# Side-chain swaps in a minibinder against Altererythrobacter phasin

A helical surface rich in alanine, glycine and proline offers a binder few large side chains to grip. This site on the phasin protein from Altererythrobacter posed that problem, with aliphatic patches lying among serines and charged residues. Nothing was measured in a lab: every structure and outcome here was computed.

Target sequence: MERQTTPGQRTAVTSAGFAERWREVHRAGQEIAAMAALSKESLSGELERFPEEIEAIGGARWTLAQETLSDIDAMLRPGLSALRAIAARGQDTTAPALALWREFHASRSALMALTVSQPLAEAPVTAERITA

Starting binder: MRKREAEDELIKALREFFEFIKRMASSGSGKSKVKLLFLIEFFLALVPFVDFDEFREFIREIFR

In silico complex, binder last:
Amino acid sequence: MERQTTPGQRTAVTSAGFAERWREVHRAGQEIAAMAALSKESLSGELERFPEEIEAIGGARWTLAQETLSDIDAMLRPGLSALRAIAARGQDTTAPALALWREFHASRSALMALTVSQPLAEAPVTAERITA
Amino acid sequence: MRKREAEDELIKALREFFEFIKRMASSGSGKSKVKLLFLIEFFLALVPFVDFDEFREFIREIFR
């Protein structure tokens, strides 16, 4: 039995914890992309900016971003473990890696759209008490 | 070391991924259904890499 889980380090809900987790899922995503024979640059560009932007918007979008990122992480961790196990057996990971990449990329795109989608930037006004 | 550990790790990962699918399925969100379909497609893409006997035991365990 392994009690090696780092207590609380990965469950931080602060913006610093979000940014760290954001980098971690991108690191995993890049590994999956490599297994799917995709370009590394397909993920570049948003690593630092998005966490600051979504936190600045705050409110319900910030809450949804945290939940969505948590779901991405929960998907990628066992998915990447499976792909690594297949690779360790000397088998071709391309097809399953591409399937996982497509879900990751779609989820990532939906998450990043939270800083772009509006209706008008006033949507958070009615969600004041949710931010607590 | 290499092959045996990789097989154990694959089954372990399938188990963890199935638990994630179950959690998504119980959420009750309408958006979860589309995402669930994607996750099932990935899950099924892994099945050919799992030995049939291992897959049967995995299925028996989750359906008990």

The binder had 64 residues, and every residue numbered above that belongs to the target. A script chose the swaps and applied them to the incumbent, the best design up to that point.

## E9D and F49M

Binder Glu9 grazed target Ala85. Phe49, in the binder's second helix, lay against Ile86, Gln91 and Pro96, with a backbone hydrogen bond to Arg89. The prediction for E9D with F49M was essentially no change from the incumbent, which stayed.

Asp9 made no steady contact. Met49 still covered Ile86 and Pro96, and the backbone bond moved to Gln91, suggesting that a flexible hydrophobe could stand in for the ring.

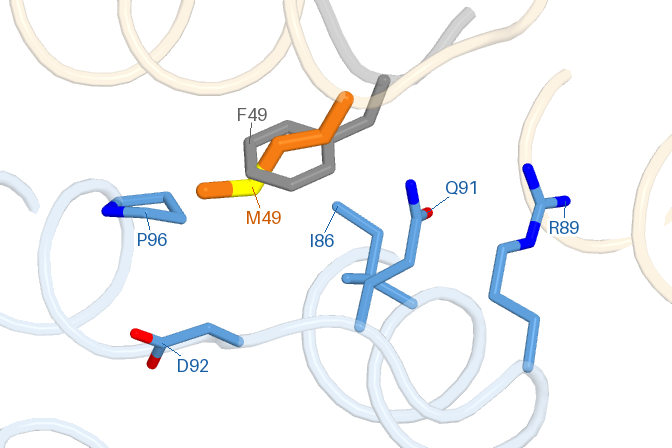
F49M near Ile86, Arg89, Gln91 and Pro96, with the old side chain gray, the new one orange and target residues blue. Here and below, any dashes link polar atoms that lie close in one sampled model; some don't hold up in repeat predictions, and the text doesn't count them.

## E7V and F42Y

Binder Glu7 rested on target Arg89, while Phe42 spanned Gly79, Pro96, Ala99 and Leu100. The E7V and F42Y variant was modelled as a compromised binder and was dropped.

It had no reliable placement on the target. Tyrosine may have pushed a hydroxyl into a nonpolar patch, though losing the acid beside Arg89 could also have mattered.

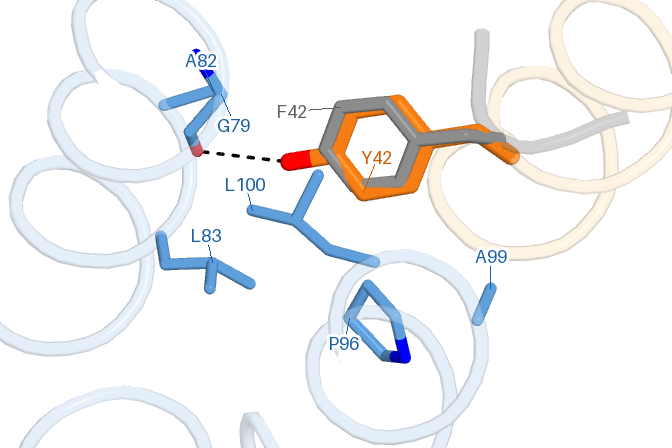
F42Y among target Gly79, Leu83, Pro96, Ala99 and Leu100.

## A13S and K35H

Binder Ala13 touched target Ser81 and Ala82. Lys35 formed a salt bridge with Glu103 and a hydrogen bond to Ser107. Next to the incumbent, the design with A13S and K35H was predicted to bind far better, and both swaps were carried forward.

Ser13 kept the packing and added a hydrogen bond to Ser81. His35 hydrogen-bonded to Glu103 and Ser107 while lying against both and Ala106. Binder Phe42 also gained Leu83. Each new side chain combined polar bonding with close packing, and either could explain the gain.

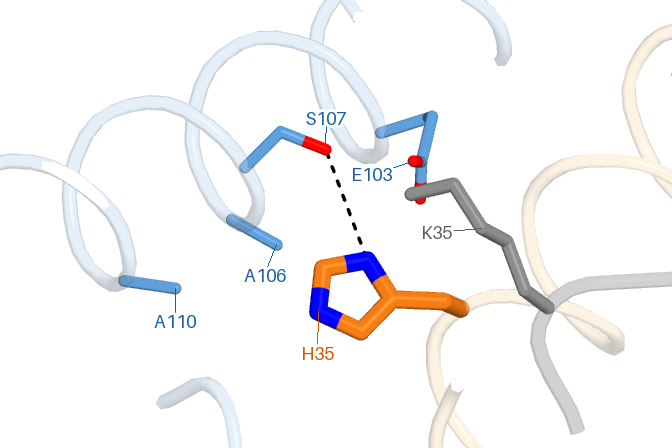
K35H beside target Glu103, Ala106 and Ser107.

## E41H and A45E

Binder Glu41 formed a salt bridge with target Arg102, and Ala45 touched Pro96. With E41H and A45E, predicted recognition of the target was better, and this design became the incumbent.

His41 packed on Ala99, while Glu45 reached Ala95 as well as Pro96, presumably through its methylene groups. Wider coverage of these small residues may have outweighed the lost salt bridge.

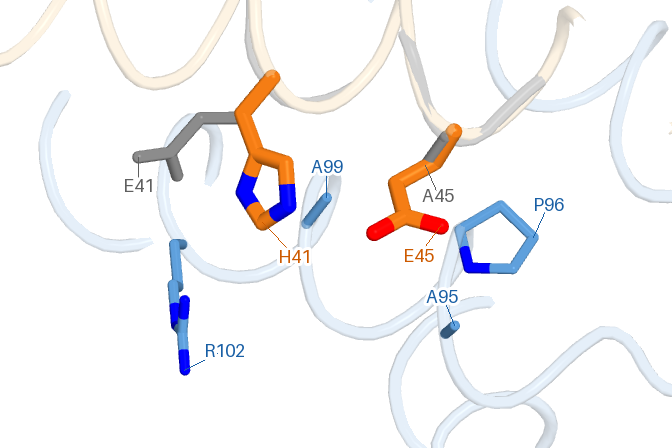
A45E and E41H near target Ala95, Pro96, Ala99 and Arg102.

## S27K and F49H

Binder Ser27 had no steady target contact, whereas Phe49 covered Ile86, Gln91 and Pro96. With S27K and F49H, binding was expected to fall far below the incumbent's, so neither was kept.

The model found no dependable pose. Histidine's smaller, polar ring probably suited Ile86 and Pro96 less well than phenylalanine or methionine, although Lys27 could have contributed.

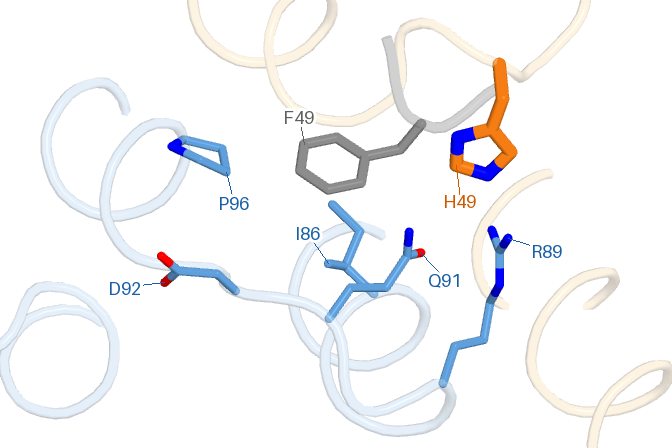
F49H near target Ile86, Arg89 and Pro96, with the variant laid onto the earlier pose.

## S13W and F42H

Binder Ser13 sat against target Pro78, Ser81 and Ala82, hydrogen-bonding to Ser81. Phe42 covered Gly79, Leu83, Pro96, Ala99 and Leu100. In silico, affinity declined steeply with S13W and F42H, and the incumbent stood.

No convincing complex emerged. Tryptophan was probably too large for a close helix contact, and histidine, like tyrosine, brought polar atoms to the patch around position 42.

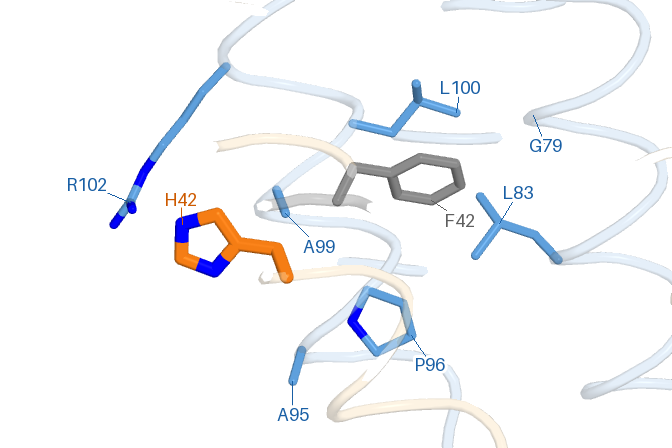
F42H near target Gly79, Leu83, Pro96 and Leu100, with the variant laid onto the earlier pose.

## K31H and F38E

Binder Lys31 had no regular partner on the target, while Phe38 lay across Arg102, Glu103 and Ala106. K31H with F38E was a large predicted regression from the incumbent and was discarded.

Its position on the target was uncertain. Glu38 was the likelier cause, since it removed a broad ring and placed a negative charge near Glu103.

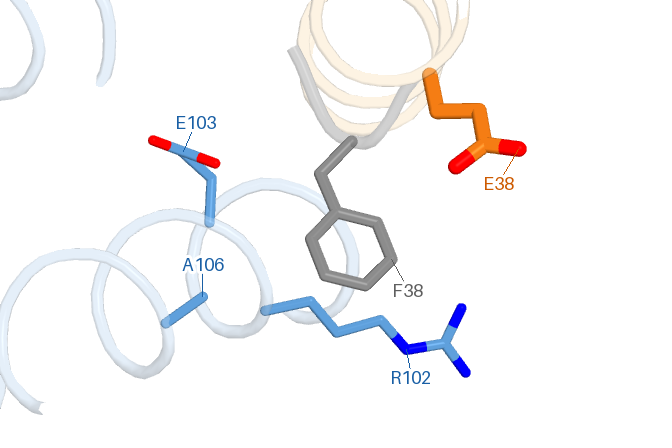
F38E near target Arg102, Glu103 and Ala106, with the variant laid onto the earlier pose.

## A6N and L10E

In the binder's first helix, Ala6 touched target Arg89 and Leu10 packed against Ala82 and Ile86. The A6N and L10E variant behaved in the model as a severely compromised binder and was set aside.

It could not be placed confidently. Burying a carboxylate against Ala82 and Ile86 would be costly, and asparagine tends to weaken helices.

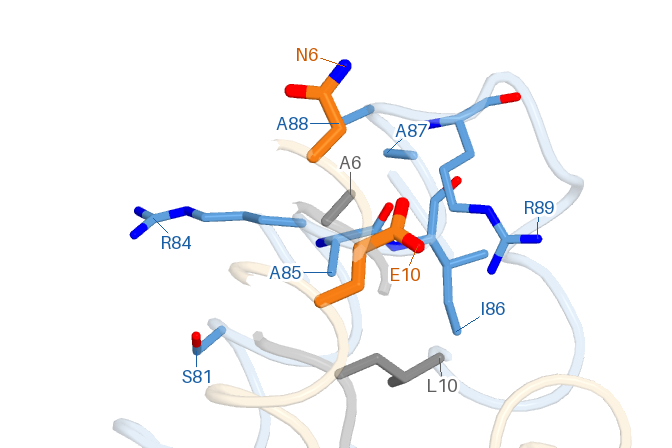
L10E and A6N near target Ala85, Ile86 and Arg89, with the variant laid onto the earlier pose.

## E9R and S13R

Binder Glu9 now packed on target Ala85 and hydrogen-bonded to Ser81, as did Ser13 with Ser81 from its seat by Pro78 and Ala82. Next to the incumbent, the design with E9R and S13R was predicted to bind far worse and was not retained.

No trustworthy pose resulted. Arginine, like tryptophan, may have overfilled position 13, and two new positive charges could have been unwelcome near target Arg84.

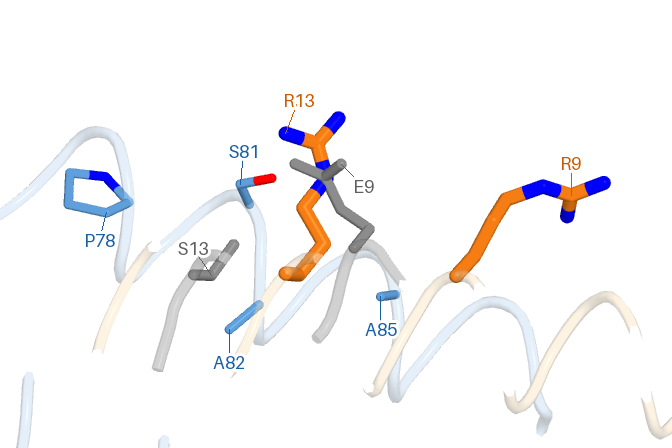
S13R and E9R beside target Pro78, Ser81, Ala82 and Ala85.

## L10A and K31R

Binder Leu10 bridged target Ala82 and Ile86, while Lys31 had no lasting contact. With L10A and K31R, modelled recognition was much poorer, leaving the incumbent in place.

The binding mode was unresolved. Because K31R was conservative, the likelier explanation was that alanine could not fill leucine's space.

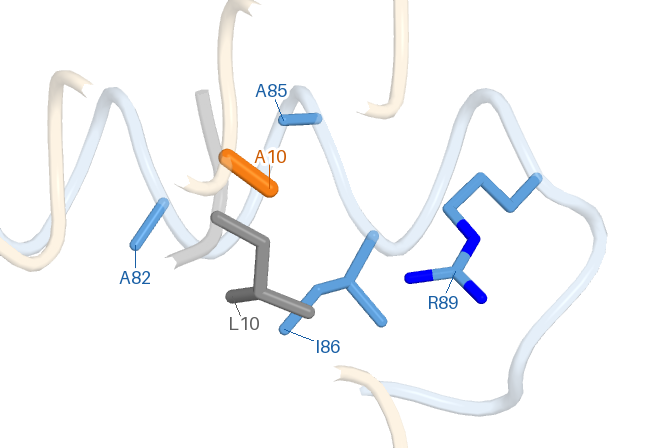
L10A facing target Ala82, Ala85, Ile86 and Arg89.

## F20L and E45N

Binder Phe20 covered target Asp71, Ala74 and Met75, and Glu45 lay on Ala95 and Pro96. With F20L and E45N, binding was expected to decrease sharply, and the pair was dropped.

Leu20 reached only Met75, while Asn45 touched Pro96 and Ala99. Binder Ser13 lost its packing on Ser81, and Phe42 lost Leu83. Reduced coverage at position 20 plausibly loosened the interface, though the swaps were not separated.

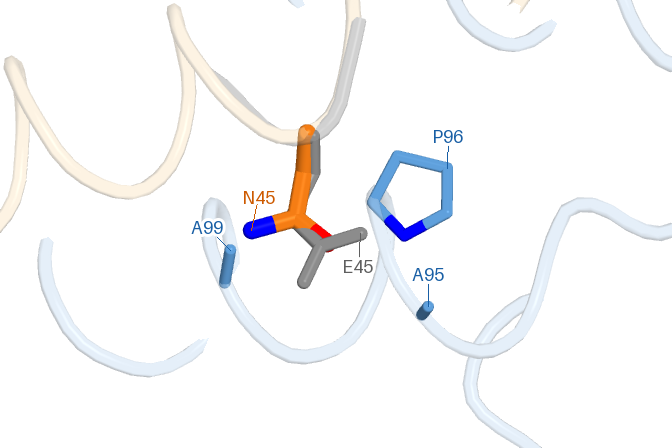
E45N beside target Ala95, Pro96 and Ala99.

## E9L and L10Y

Binder Glu9 hydrogen-bonded to target Ser81 and touched Ala85, with Leu10 against Ala82 and Ile86. Computed affinity with E9L and L10Y fell far below that of the incumbent, which remained.

The model gave no credible arrangement. Leu9 could not offer a side-chain hydrogen bond, and tyrosine may have been too bulky for position 10, which seemed sensitive to both size and polarity.

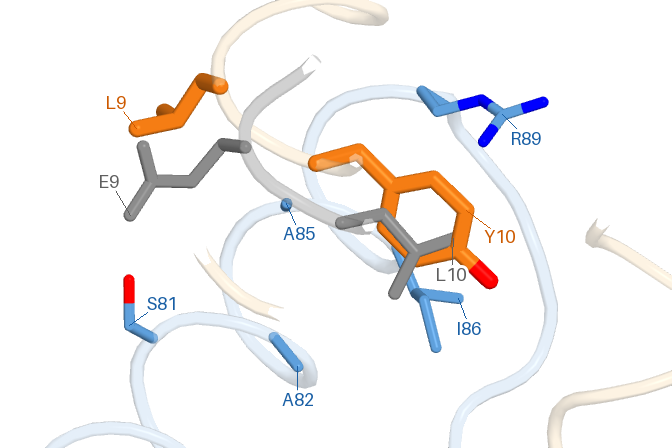
L10Y and E9L near target Ser81, Ala82, Ala85 and Ile86.

## A6L and E9Q

Binder Ala6 touched only target Arg89, and Glu9 engaged Ser81 and Ala85. A6L with E9Q was a predicted improvement on the incumbent, and both swaps were carried forward.

Leu6 spread across Ala85, Ala88 and Arg89. Gln9 kept glutamate's contacts and added a hydrogen bond to the Ser81 backbone, which fits an amide's ability to donate as well as accept. Either could have supplied the gain.

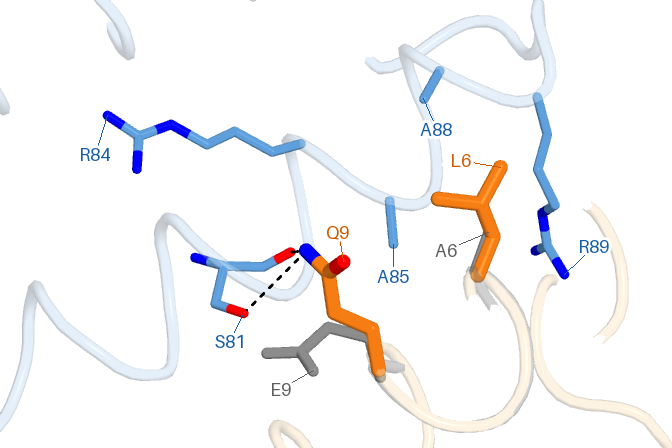
E9Q and A6L beside target Ser81, Ala85, Ala88 and Arg89.

## K3E and F49H

Binder Lys3 made no steady contact, and Phe49 sat on target Ile86, Gln91 and Pro96. The K3E and F49H variant was modelled as a badly compromised binder and was discarded.

The pose shifted, with neither new residue holding the target. Binder Gln9 lost its bonds to Ser81 and Leu6 left Arg89, while Leu14 gained Ala82 and Ile21 gained Met75. Phe49 may have anchored the earlier pose.

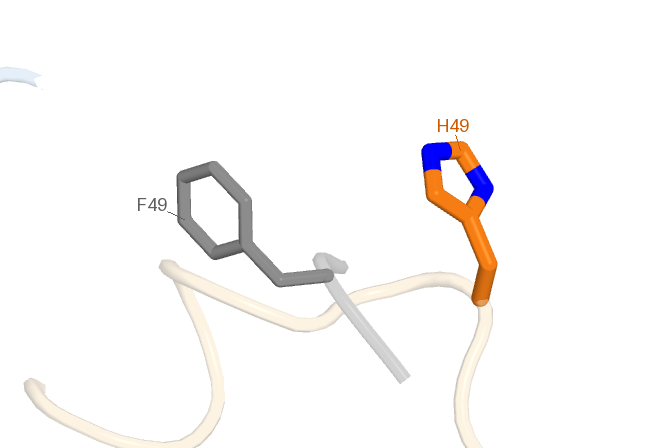
F49H with the old binder laid onto the new pose, and no target residue close enough to be drawn.

## V34E and F49H

Binder Val34 had no consistent target contact, while Phe49 met Ile86, Gln91 and Pro96. Next to the incumbent, the design with V34E and F49H was predicted to bind far worse and was not kept.

No pose was well supported. Contacts said little about Glu34, but the result again implicated histidine at position 49.

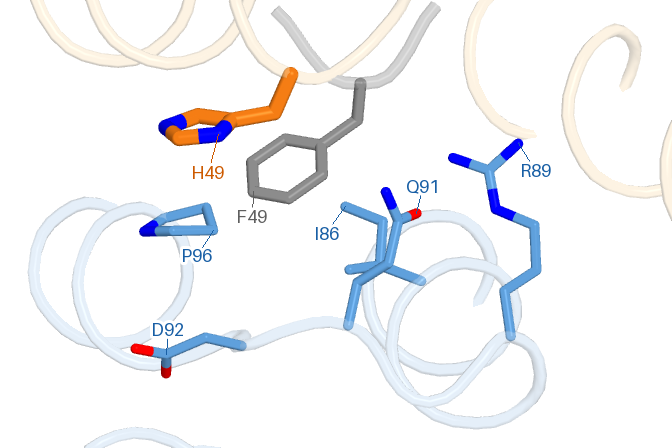
F49H near target Ile86, Gln91 and Pro96, with the variant laid onto the earlier pose.

## G28A and F49H

Gly28 lay in a binder loop without steady target contact, and Phe49 packed on Ile86, Gln91 and Pro96. With G28A and F49H, predicted recognition was much poorer, so the incumbent stayed.

Placement was unreliable. Alanine might have strained the loop, but lost hydrophobic packing at position 49 was the simpler inference.

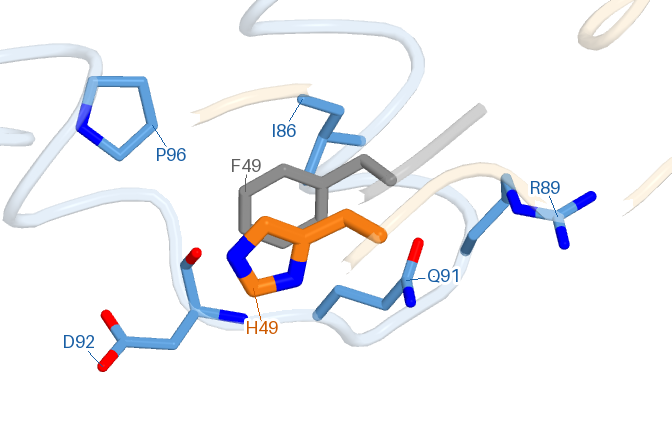
F49H beside target Ile86, Arg89, Gln91 and Pro96.

## F38G and F49H

Binder Phe38 covered target Arg102, Glu103 and Ala106, and Phe49 covered Ile86, Gln91 and Pro96. With F38G and F49H, binding was expected to drop steeply, and neither swap was retained.

Gly38 merely brushed Glu103, and His49 only skimmed Ile86, Gln91, Asp92 and Pro96. Binder His35 lost its packing on Ala106 and Ser107, and Phe17 lost Leu100. Replacing both phenylalanines probably loosened the second helix.

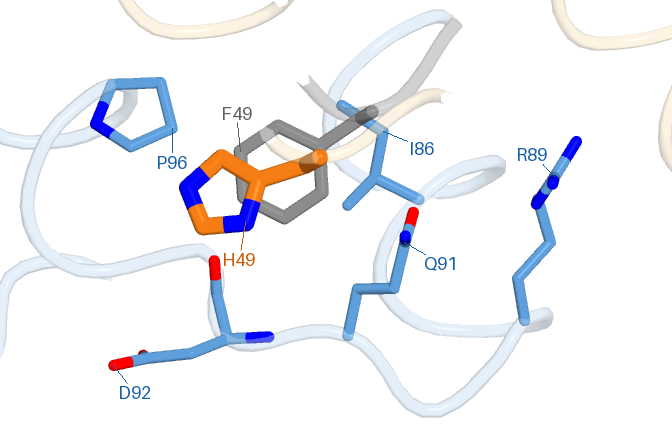
F49H near target Ile86, Gln91, Asp92 and Pro96.

## S32N and F49H

Binder Ser32 had no stable target contact, while Phe49 rested on Ile86, Gln91 and Pro96. In silico, affinity declined sharply with S32N and F49H, and the incumbent stood.

The complex was poorly defined. F49H was never tested alone, but large losses with varied partners made it the probable common cause.

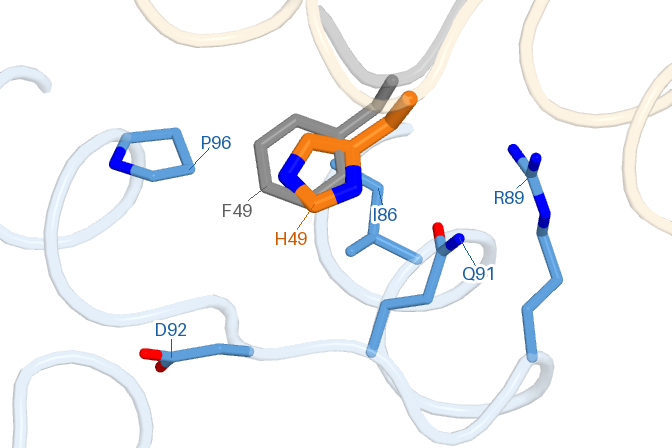
F49H among target Ile86, Arg89, Gln91, Asp92 and Pro96.

## What the target wanted from a binder

The best design carried A6L, E9Q, A13S, K35H, E41H and A45E. It was predicted to bind far better than the start, with a confidently modelled interface.

Final binder: MRKRELEDQLIKSLREFFEFIKRMASSGSGKSKVHLLFLIHFFLELVPFVDFDEFREFIREIFR

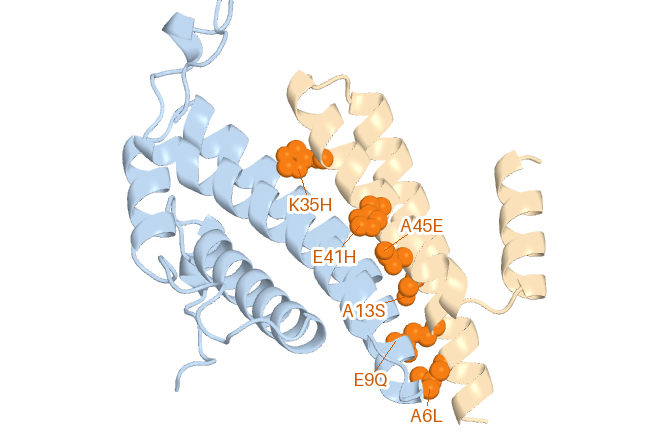
The final complex, with the target pale blue, the binder pale orange and the changed side chains as orange spheres.

The predictions favored a hydrophobic center: binder Leu10 against target Ala82 and Ile86, Phe42 over the patch from Gly79 to Leu100, and phenylalanine or methionine at 49 against Ile86 and Pro96. Phe20 and Phe38 supplied broad packing at Met75 and Glu103, while Phe17, never swapped, covered Pro78 and Gly79.

Around that center, they favored side chains that packed while hydrogen-bonding: Gln9 and a small Ser13 at target Ser81, and His35 at Glu103. Leu6, His41 and Glu45 extended coverage over the target's alanines.

Because swaps came in pairs, single-position preferences remained inferences. The predictions argued against polar rings at 42 or 49, bulk at 13, smaller side chains at 20 or 38, an acid at 38, and replacing Leu10 with something tiny, charged or bulky.